The target is a ryanodine receptor Ryr domain-containing protein, possibly just one domain of it.

Target sequence: MNQNIELIAKVCHSVNKAYCESINDFSQVDWEDAPEWQVDSAINGVKYHLENDVTPEQSHESWLKQKLEEGWVYGKEKDAELKTHPCIMRYDELPKRQQAKDKLFKSVVDSFKGQQHV

Starting nanobody, numbered sequentially along the chain: QVQLQESGGGLVQAGGSLRLSCAKSGRTISLIGMGWFRQAPGKEREFVAAIGLLSGRTNYADSVKGRFTILRDKGMNTAYLQMNSLEPEDTAVYYCAADADWPRDSDDADFWGQGTQVTVSS

Predicted structure:
Amino acid sequence: MNQNIELIAKVCHSVNKAYCESINDFSQVDWEDAPEWQVDSAINGVKYHLENDVTPEQSHESWLKQKLEEGWVYGKEKDAELKTHPCIMRYDELPKRQQAKDKLFKSVVDSFKGQQHV
Amino acid sequence: QVQLQESGGGLVQAGGSLRLSCAKSGRTISLIGMGWFRQAPGKEREFVAAIGLLSGRTNYADSVKGRFTILRDKGMNTAYLQMNSLEPEDTAVYYCAADADWPRDSDDADFWGQGTQVTVSS
């Protein structure tokens, strides 16, 4: 299972890229060209969902609580000096396209959890 | 509050080596990645190297590939930049950056250090 974490992360990335293109967002590169932060983020997300049974809302709200405790506030752009972030809002206020990306990610990971059962 | 502190900068002759360190201190927060950026006088800040603290995957700017190596500590609180075969054009202020932004991550860092000067003399 752990040997396949990067494979699962690659599948998540490919699904996200296809979804983005379906809504005219062509900004995503192929996995082989993805920067390290994006690869590490996908691997982290795969590990997280393999080890925990939490919803995308729960993971977002946990992140939001930590950001608010650190003094971050909403801003159109992410800026570490100003501590602004465009996703400083409750999960149900996120754009529906972002919520869809989160659900697709979890659904992919969950399908590999099912492979442990015959 | 989380603080990043760089060290190891200084003056070195061309062809020489330096090793920069960046240590996280303050609140206990899980970091996803750490990296280095640099800014020479009159130029925009540019990416140098990054390492995924979970994956160990590294990424380097083309201008430093083969000369610079980014490393991480076992405790995942310190990143290092080993800079070999230094050239005068490597002269810049080097900034450490870190990201703890999952699941809302981007290539923009959450935390920045104050910078350390590296000067490569010919």
């Amino acid at each position: 299972m752990n040997q396949n974490i990067e494979l699962i992360a690659k599948v998540c990335h490919s699904v996200n890229k296809a979804y983005c293109e379906s809504i005219n967002d062509f900004s995503q590169v192929d996995w082989e060209d993805a920067p390290e932060w994006q690869v590490d983020s996908a691997i982290n997300g795969v590990k997280y969902h393999l080890e925990n049974d939490v919803t995308p809302e729960q993971s977002h709200e946990s992140w939001l609580k930590q950001k608010l405790e650190e003094g971050w506030v909403y801003g159109k752009e992410k800026d570490a000096e100003l501590k602004t972030h465009p996703c400083i809002m409750r999960y149900d206020e996120l754009p529906k396209r972002q919520q869809a990306k989160d659900k697709l990610f979890k659904s992919v990971v969950d399908s590999f959890k099912g492979q442990q059962h015959v | 509050q989380v603080q990043l502190q760089e060290s190891g900068g200084g003056l070195v002759q061309a062809g020489g080596s330096l090793r920069l360190s960046c240590a996280k201190s303050g609140r206990t927060i899980s970091l996803i990645g750490m990296g280095w950026f640099r800014q020479a006088p009159g130029k925009e800040r540019e990416f140098v190297a990054a390492i995924g603290l979970l994956s160990g995957r590294t990424n380097y700017a083309d201008s430093v590939k083969g000369r610079f190596t980014i490393l991480r500590d076992k405790g995942m609180n310190t990143a290092y930049l080993q800079m070999n075969s230094l050239e005068p054009e490597d002269t810049a202020v080097y900034y450490c950056a870190a990201d703890a932004d999952w699941p809302r991550d981007s290539d923009d860092a959450d935390f920045w250090g104050q910078g350390t000067q590296v000067t490569v003399s010919s």

All structures and binding effects here are computed, and only experiments could confirm them.

The first variant changes glycine 52 to aspartate and leucine 53 to tyrosine, and predicted binding is greatly reduced. Both CDR2 residues originally graze the target's Asp40, with Gly52 also near Glu36. The variant has no reliable pose, but a new carboxylate beside two acidic residues could be repelled.

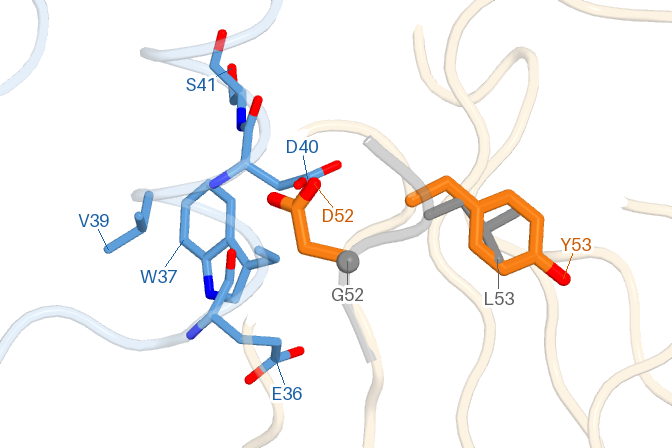
Glycine 52 to aspartate and leucine 53 to tyrosine, overlaid on the earlier pose near target Glu36 and Asp40, with old side chains gray, new ones orange and target residues blue. Throughout, dashed lines are the polar contacts of just the one model drawn; a bond that most other predictions lack is treated as absent in the text.

With isoleucine 32 to valine and leucine 53 to glycine, the modelled interaction gets weaker. Ile32 in CDR1 lightly touches the target's Asp40 and Asn44. Both substitutions remove hydrophobic bulk, perhaps loosening the loops, though the variant cannot be placed with confidence.

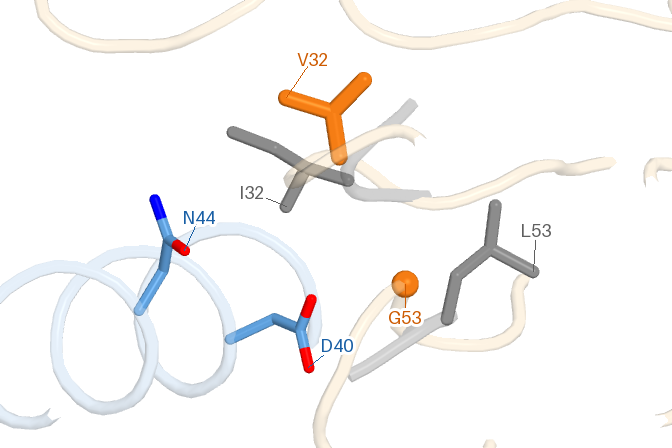
Isoleucine 32 to valine and leucine 53 to glycine, overlaid on the earlier pose beside target Asp40 and Asn44.

Changing leucine 54 to arginine and arginine 104 to lysine is predicted to be very damaging. Leu54 rests on the target's Asp40 and Asn44. Arg104 in CDR3 lies against the target's His60, Trp63, Cys87 and Gln98 and forms a salt bridge with its Asp102. Lysine keeps the charge but lacks the flat guanidinium group, which may matter here, although no dependable pose emerges.

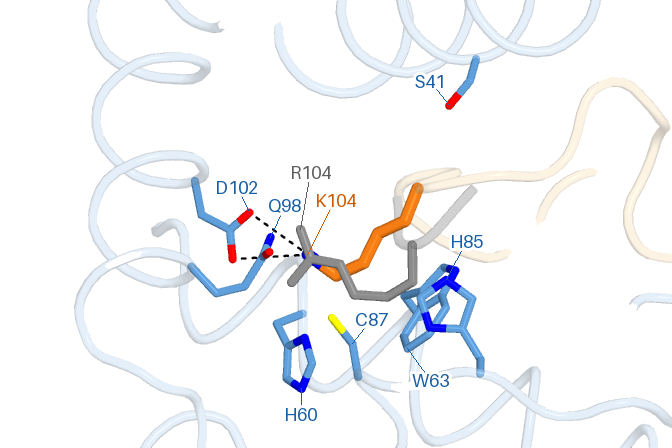
Arginine 104 to lysine, with target His60, Trp63 and Asp102.

Arginine 27 to tyrosine, together with threonine 58 to tyrosine, reduces predicted binding. Arg27 only brushes the target's Glu69, and Thr58 has no lasting contact. Losing a positive charge near an acidic patch might contribute, but these sparse contacts and an uncertain pose leave the cause open.

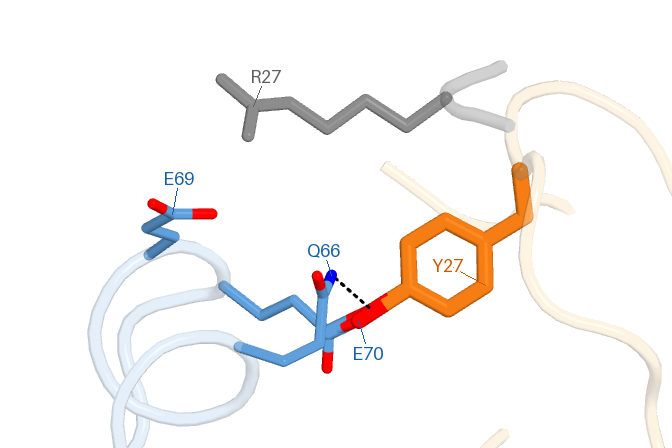
Arginine 27 to tyrosine, near target Gln66, Glu69 and Glu70.

When glycine 52 to alanine is paired with alanine 109 to phenylalanine, the modelled interaction gets much weaker. Ala109 in CDR3 skims the target's Lys78 and Ala80. No convincing complex is found; possibly position 52 has no room for even a methyl group.

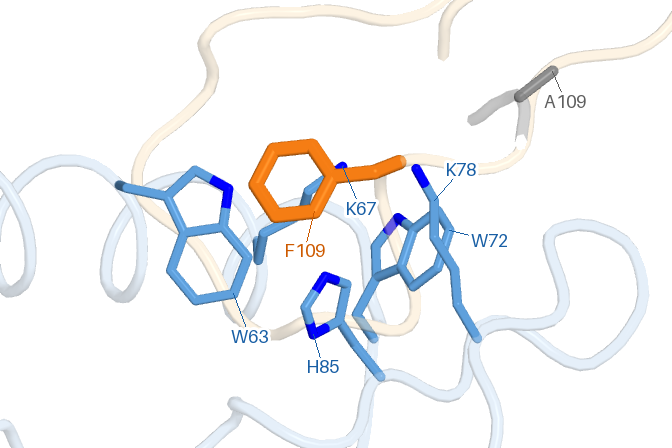
Alanine 109 to phenylalanine, overlaid on the earlier pose near target Trp72 and Lys78.

Aspartate 105 to glutamate with aspartate 107 to phenylalanine is predicted to be damaging. Both aspartates lie against the target's Trp37, and Asp105 hydrogen-bonds to its Ser41. The new arrangement is unresolved, but glutamate's extra methylene could carry the carboxylate past that serine.

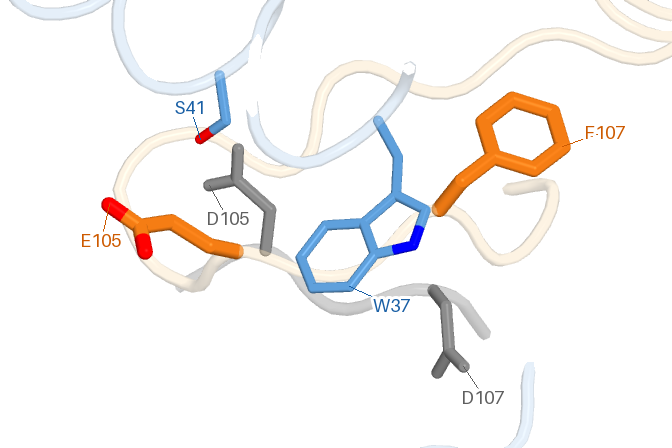
Aspartate 105 to glutamate and aspartate 107 to phenylalanine, beside target Trp37 and Ser41.

Leucine 53 to tryptophan with alanine 109 to tyrosine is predicted to be advantageous, and this variant becomes the template. Like the residues they replace, Trp53 only grazes the target's Asp40, and Tyr109 its Lys78 and Ala80. The binder's Leu54 stops leaning on Asp40, and its Asp99 loses a salt bridge to Lys78, so the contacts do not explain the gain. An aromatic ring can evidently fit at 109, which casts more suspicion on the earlier Ala52.

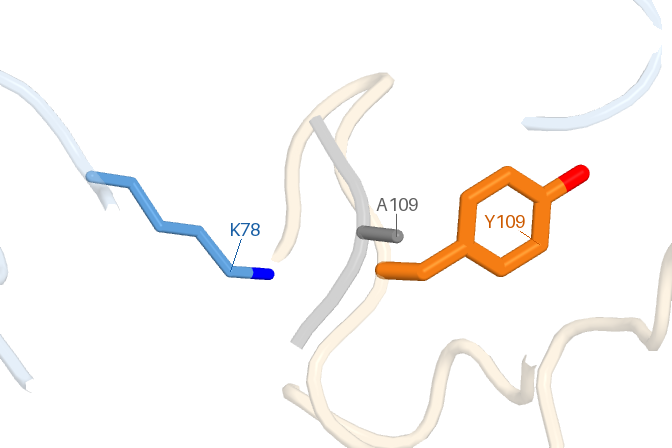
Alanine 109 to tyrosine, beside target Lys78.

On this template, isoleucine 51 to tyrosine and serine 55 to arginine sharply reduce predicted binding. Ile51 hardly reaches the target's Glu36, whereas Ser55 hydrogen-bonds to its Asp40 through both backbone and side chain. Arginine offers a complementary charge but may be too long to preserve that close fit, and the variant finds no settled pose.

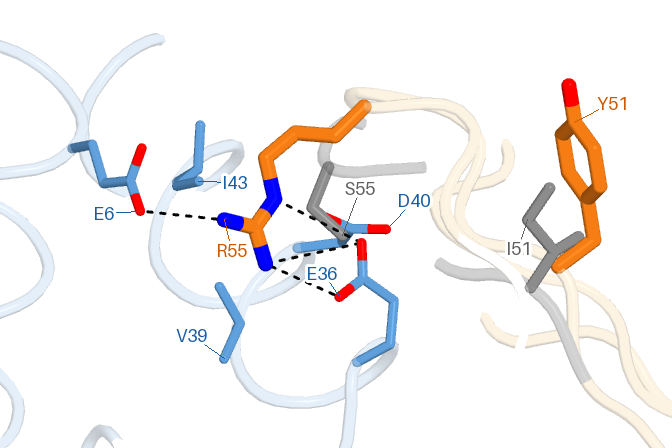
Serine 55 to arginine and isoleucine 51 to tyrosine, near target Glu36 and Asp40.

For glycine 52 to isoleucine plus aspartate 99 to tyrosine, the modelled interaction gets far weaker. The binder's Asp99 now sits only loosely by the target's Trp37 and Lys78. Every variant giving position 52 a side chain has lacked a credible pose, suggesting that CDR2 needs glycine's small size or flexibility, though each carries a second substitution.

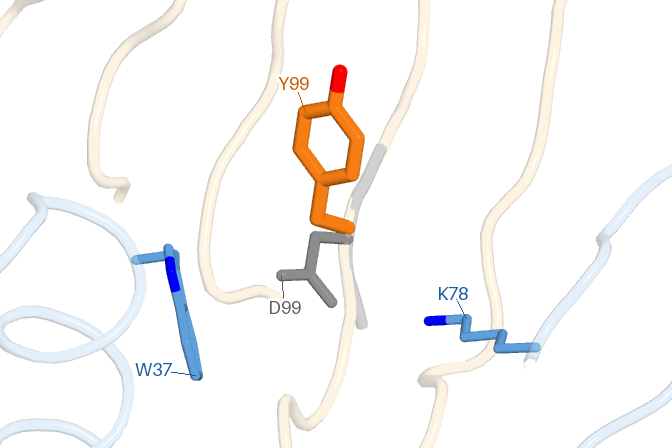
Aspartate 99 to tyrosine, overlaid on the earlier pose near target Trp37 and Lys78.

Isoleucine 32 to methionine and serine 55 to leucine are together predicted to be highly damaging. In the template, Ile32 nestles against the target's Asp40, Ser41 and Asn44. Leucine cannot replace the hydroxyl bond from Ser55 to Asp40, a plausible cost, although the variant's placement is uncertain.

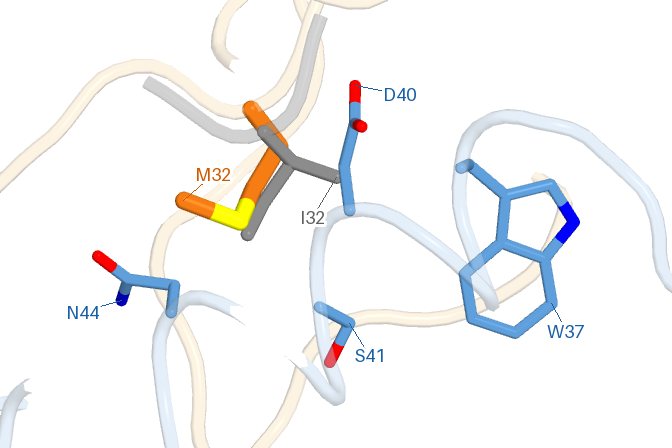
Isoleucine 32 to methionine, with target Asp40, Ser41 and Asn44.

After arginine 57 to serine and aspartate 108 to histidine, predicted binding is strongly reduced. Arg57 covers the target's Val39, while Asp108 lies along its Lys78 and makes a backbone hydrogen bond to it. There is no trustworthy pose, but serine offers less packing surface and histidine gives up a negative charge beside the lysine.

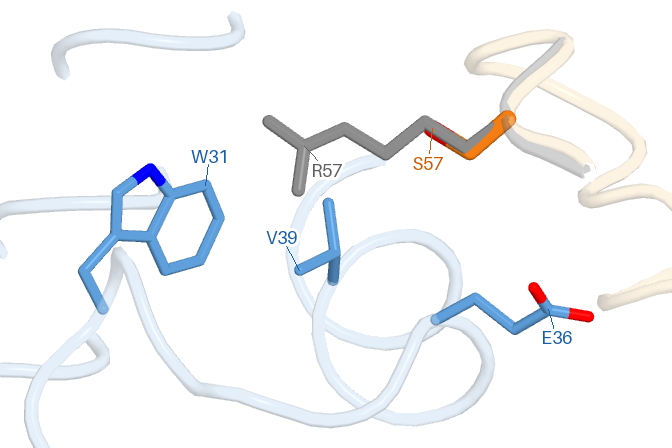
Arginine 57 to serine, overlaid on the earlier pose near target Glu36 and Val39.

Combining tryptophan 102 to phenylalanine with arginine 104 to glycine makes the modelled interaction much weaker. The binder's Trp102 sits on the target's Gly45 and Tyr48, where glycine's missing side chain leaves room for a broad ring. Shrinking that ring and deleting the arginine's salt bridge and packing probably strips away central anchors, and no firm pose remains.

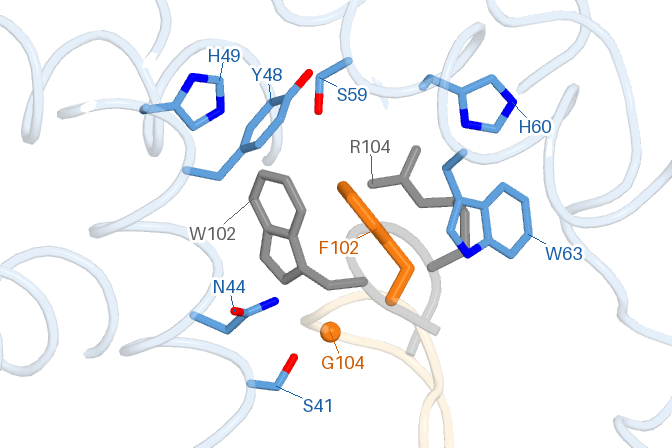
Tryptophan 102 to phenylalanine and arginine 104 to glycine, with target Tyr48, His60 and Trp63.

Aspartate 101 to asparagine, alongside aspartate 105 to glutamate, reduces predicted binding. Asp101 hydrogen-bonds to the target's Trp63 and His85 and forms salt bridges with its Lys67 and Lys78. Asparagine has a similar shape but no charge for the lysines. The pose is doubtful, and Glu105 may share the responsibility.

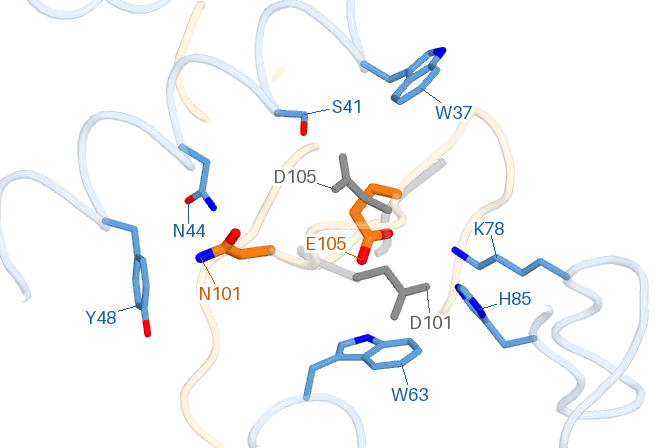
Aspartate 101 to asparagine and aspartate 105 to glutamate, overlaid on the earlier pose near target Ser41, Trp63, Lys78 and His85.

Tryptophan 102 to proline with aspartate 108 to glycine is predicted to be severely damaging. Proline can hardly cover the target's Gly45 and Tyr48, and glycine has no side chain to lay along its Lys78. Both could also reshape CDR3, though no reliable structure is available to show it.

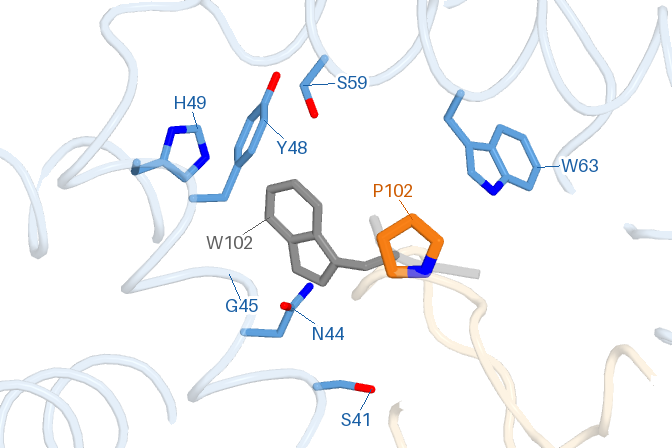
Tryptophan 102 to proline, near target Gly45 and Tyr48.

With leucine 54 to tyrosine and aspartate 107 to glycine, predicted binding is greatly improved, and both pass into the template. Leu54 rested on the target's Ile43 and Asn44. Tyr54 keeps those contacts, extends to Lys47, hydrogen-bonds to Asn44 and makes a backbone bond to Asp40. Gly107 largely relinquishes the target's Trp37. The ring's wider coverage of the helix is a plausible source of the gain, but the glycine may also help.

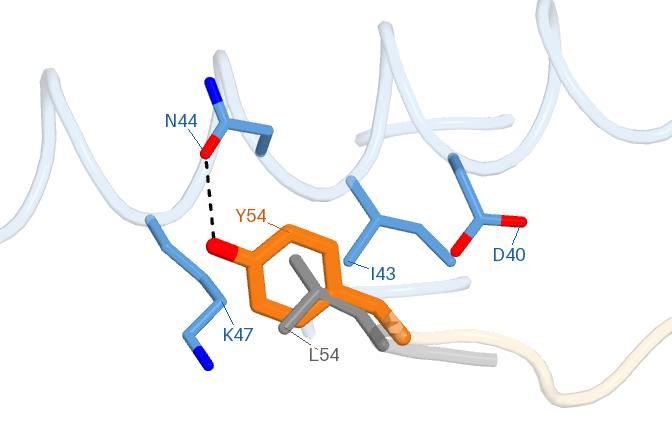
Leucine 54 to tyrosine, against target Asp40, Ile43, Asn44 and Lys47.

Changing aspartate 101 to tryptophan and aspartate 105 to tryptophan makes the modelled interaction far weaker. The two positions roughly trade sites: Trp101 moves onto the target's Ser41, Asn44, Gly45 and Tyr48, while Trp105 lies against its Trp63, Lys67, Lys78 and His85. The new packing apparently cannot compensate for the lost salt bridges of Asp101.

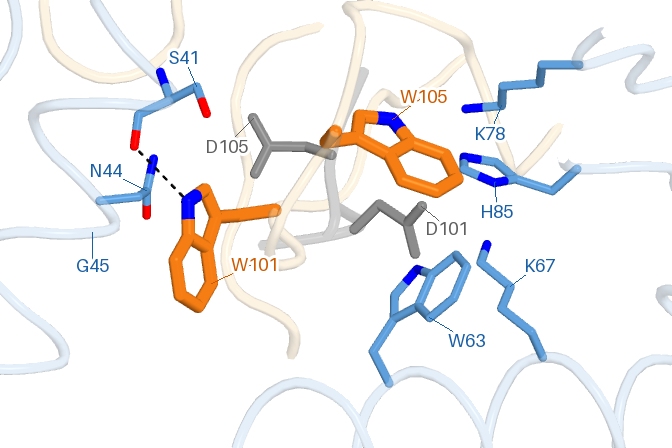
Aspartate 101 to tryptophan and aspartate 105 to tryptophan, with the old binder overlaid on the new pose near target Ser41, Trp63, Lys67 and Lys78.

Glycine 33 to alanine with serine 106 to glutamate improves predicted binding, giving a new template. Ala33 just reaches the target's Glu36, where glycine had no stable contact. Glu106 brushes the target's Trp37 as serine did, but no longer Lys78. The binder's Ala50 and Asp105 gain packing against Glu36 and Ser41 respectively, while its Tyr54 loses Asn44 and its Trp102 loses Ser41. The benefit may be indirect, through loop shape, as the contacts offer no clear explanation.

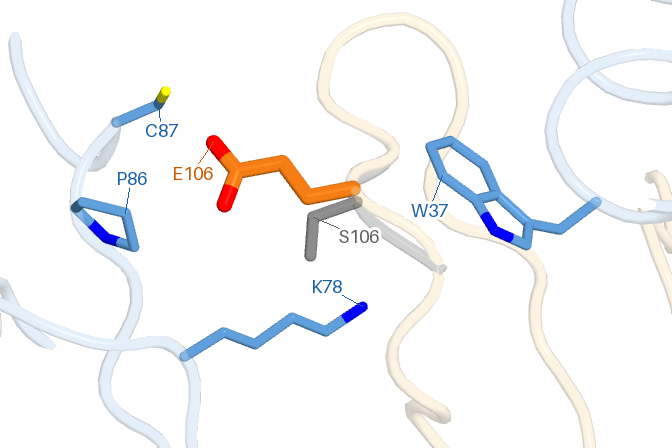
Serine 106 to glutamate, near target Trp37 and Lys78.

Aspartate 101 to leucine plus aspartate 108 to glutamine is predicted to be very damaging. Two negative charges vanish from beside the target's Lys78, and leucine cannot hydrogen-bond through its side chain to Trp63 or His85. The pose is undetermined, but the result again suggests that this site prefers a carboxylate.

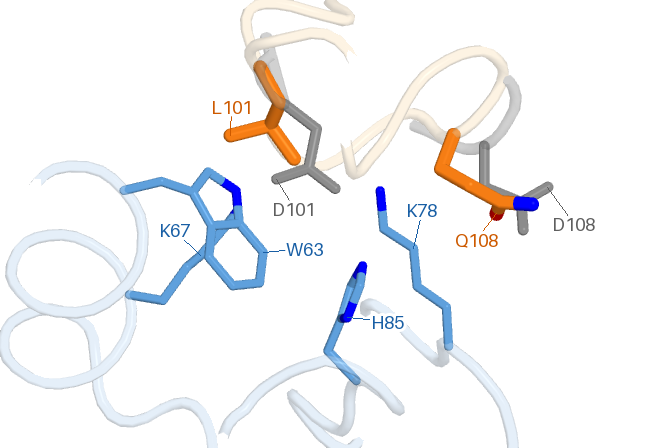
Aspartate 101 to leucine and aspartate 108 to glutamine, with target Trp63, Lys67, Lys78 and His85.

When proline 103 to arginine accompanies aspartate 105 to phenylalanine, predicted binding is greatly reduced. Arg103 keeps proline's contact with the target's Trp63 and adds hydrogen bonds to its Ser59. The binder's new phenylalanine meets the target's Ser41, Ala42 and Phe105 but forfeits the hydrogen bond to Ser41. Elsewhere, the binder's Asp101 loses its bridge to Lys78, and its Tyr54 leaves Lys47. Without proline's rigidity, the loop may shift at the expense of established contacts.

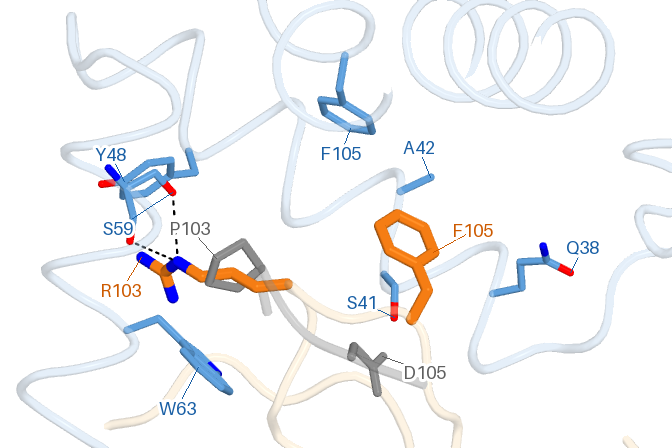
Aspartate 105 to phenylalanine and proline 103 to arginine, near target Ser41, Ser59, Trp63 and Phe105.

The best design carries Ala33, Trp53, Tyr54, Glu106, Gly107 and Tyr109. Its interface is confidently modelled, and its predicted binding is greatly improved over the start.

Final nanobody: QVQLQESGGGLVQAGGSLRLSCAKSGRTISLIAMGWFRQAPGKEREFVAAIGWYSGRTNYADSVKGRFTILRDKGMNTAYLQMNSLEPEDTAVYYCAADADWPRDEGDYDFWGQGTQVTVSS

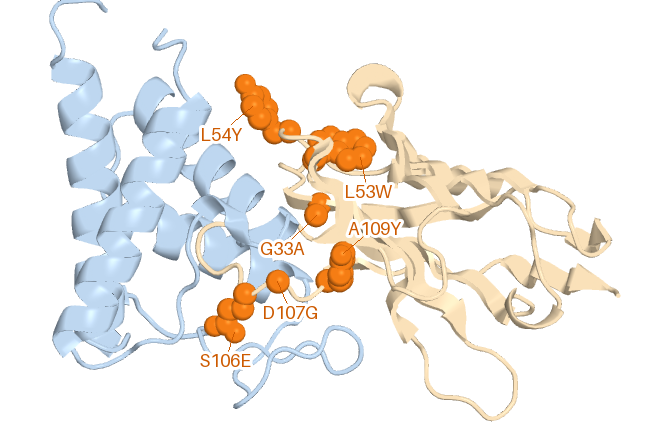
The final complex, with the target pale blue, the binder pale orange and side chains that differ from the start as orange spheres.

Because substitutions came in pairs, preferences at single positions remain inferences. In CDR3, the predictions favor aspartate at 101, supported by those at 108 and 110, facing the target's Lys67 and Lys78. They favor a broad tryptophan at 102 over Gly45 and Tyr48, proline at 103 against Trp63, arginine at 104 reaching the target's Asp102, and a short aspartate at 105 for Ser41.

In CDR2, they favor glycine at 52, tyrosine at 54 along the target's Ile43 and Lys47, a small hydroxyl at 55 for Asp40, and arginine at 57 over Glu36 and Val39, with CDR1's Ile32 resting on the same helix. Peripheral positions such as 53 and 109 can accept aromatic rings. The predictions argue against adding a side chain at 52, enlarging 55 or 105, shrinking 102 or 104, and neutralizing the aspartates that face the target's lysines.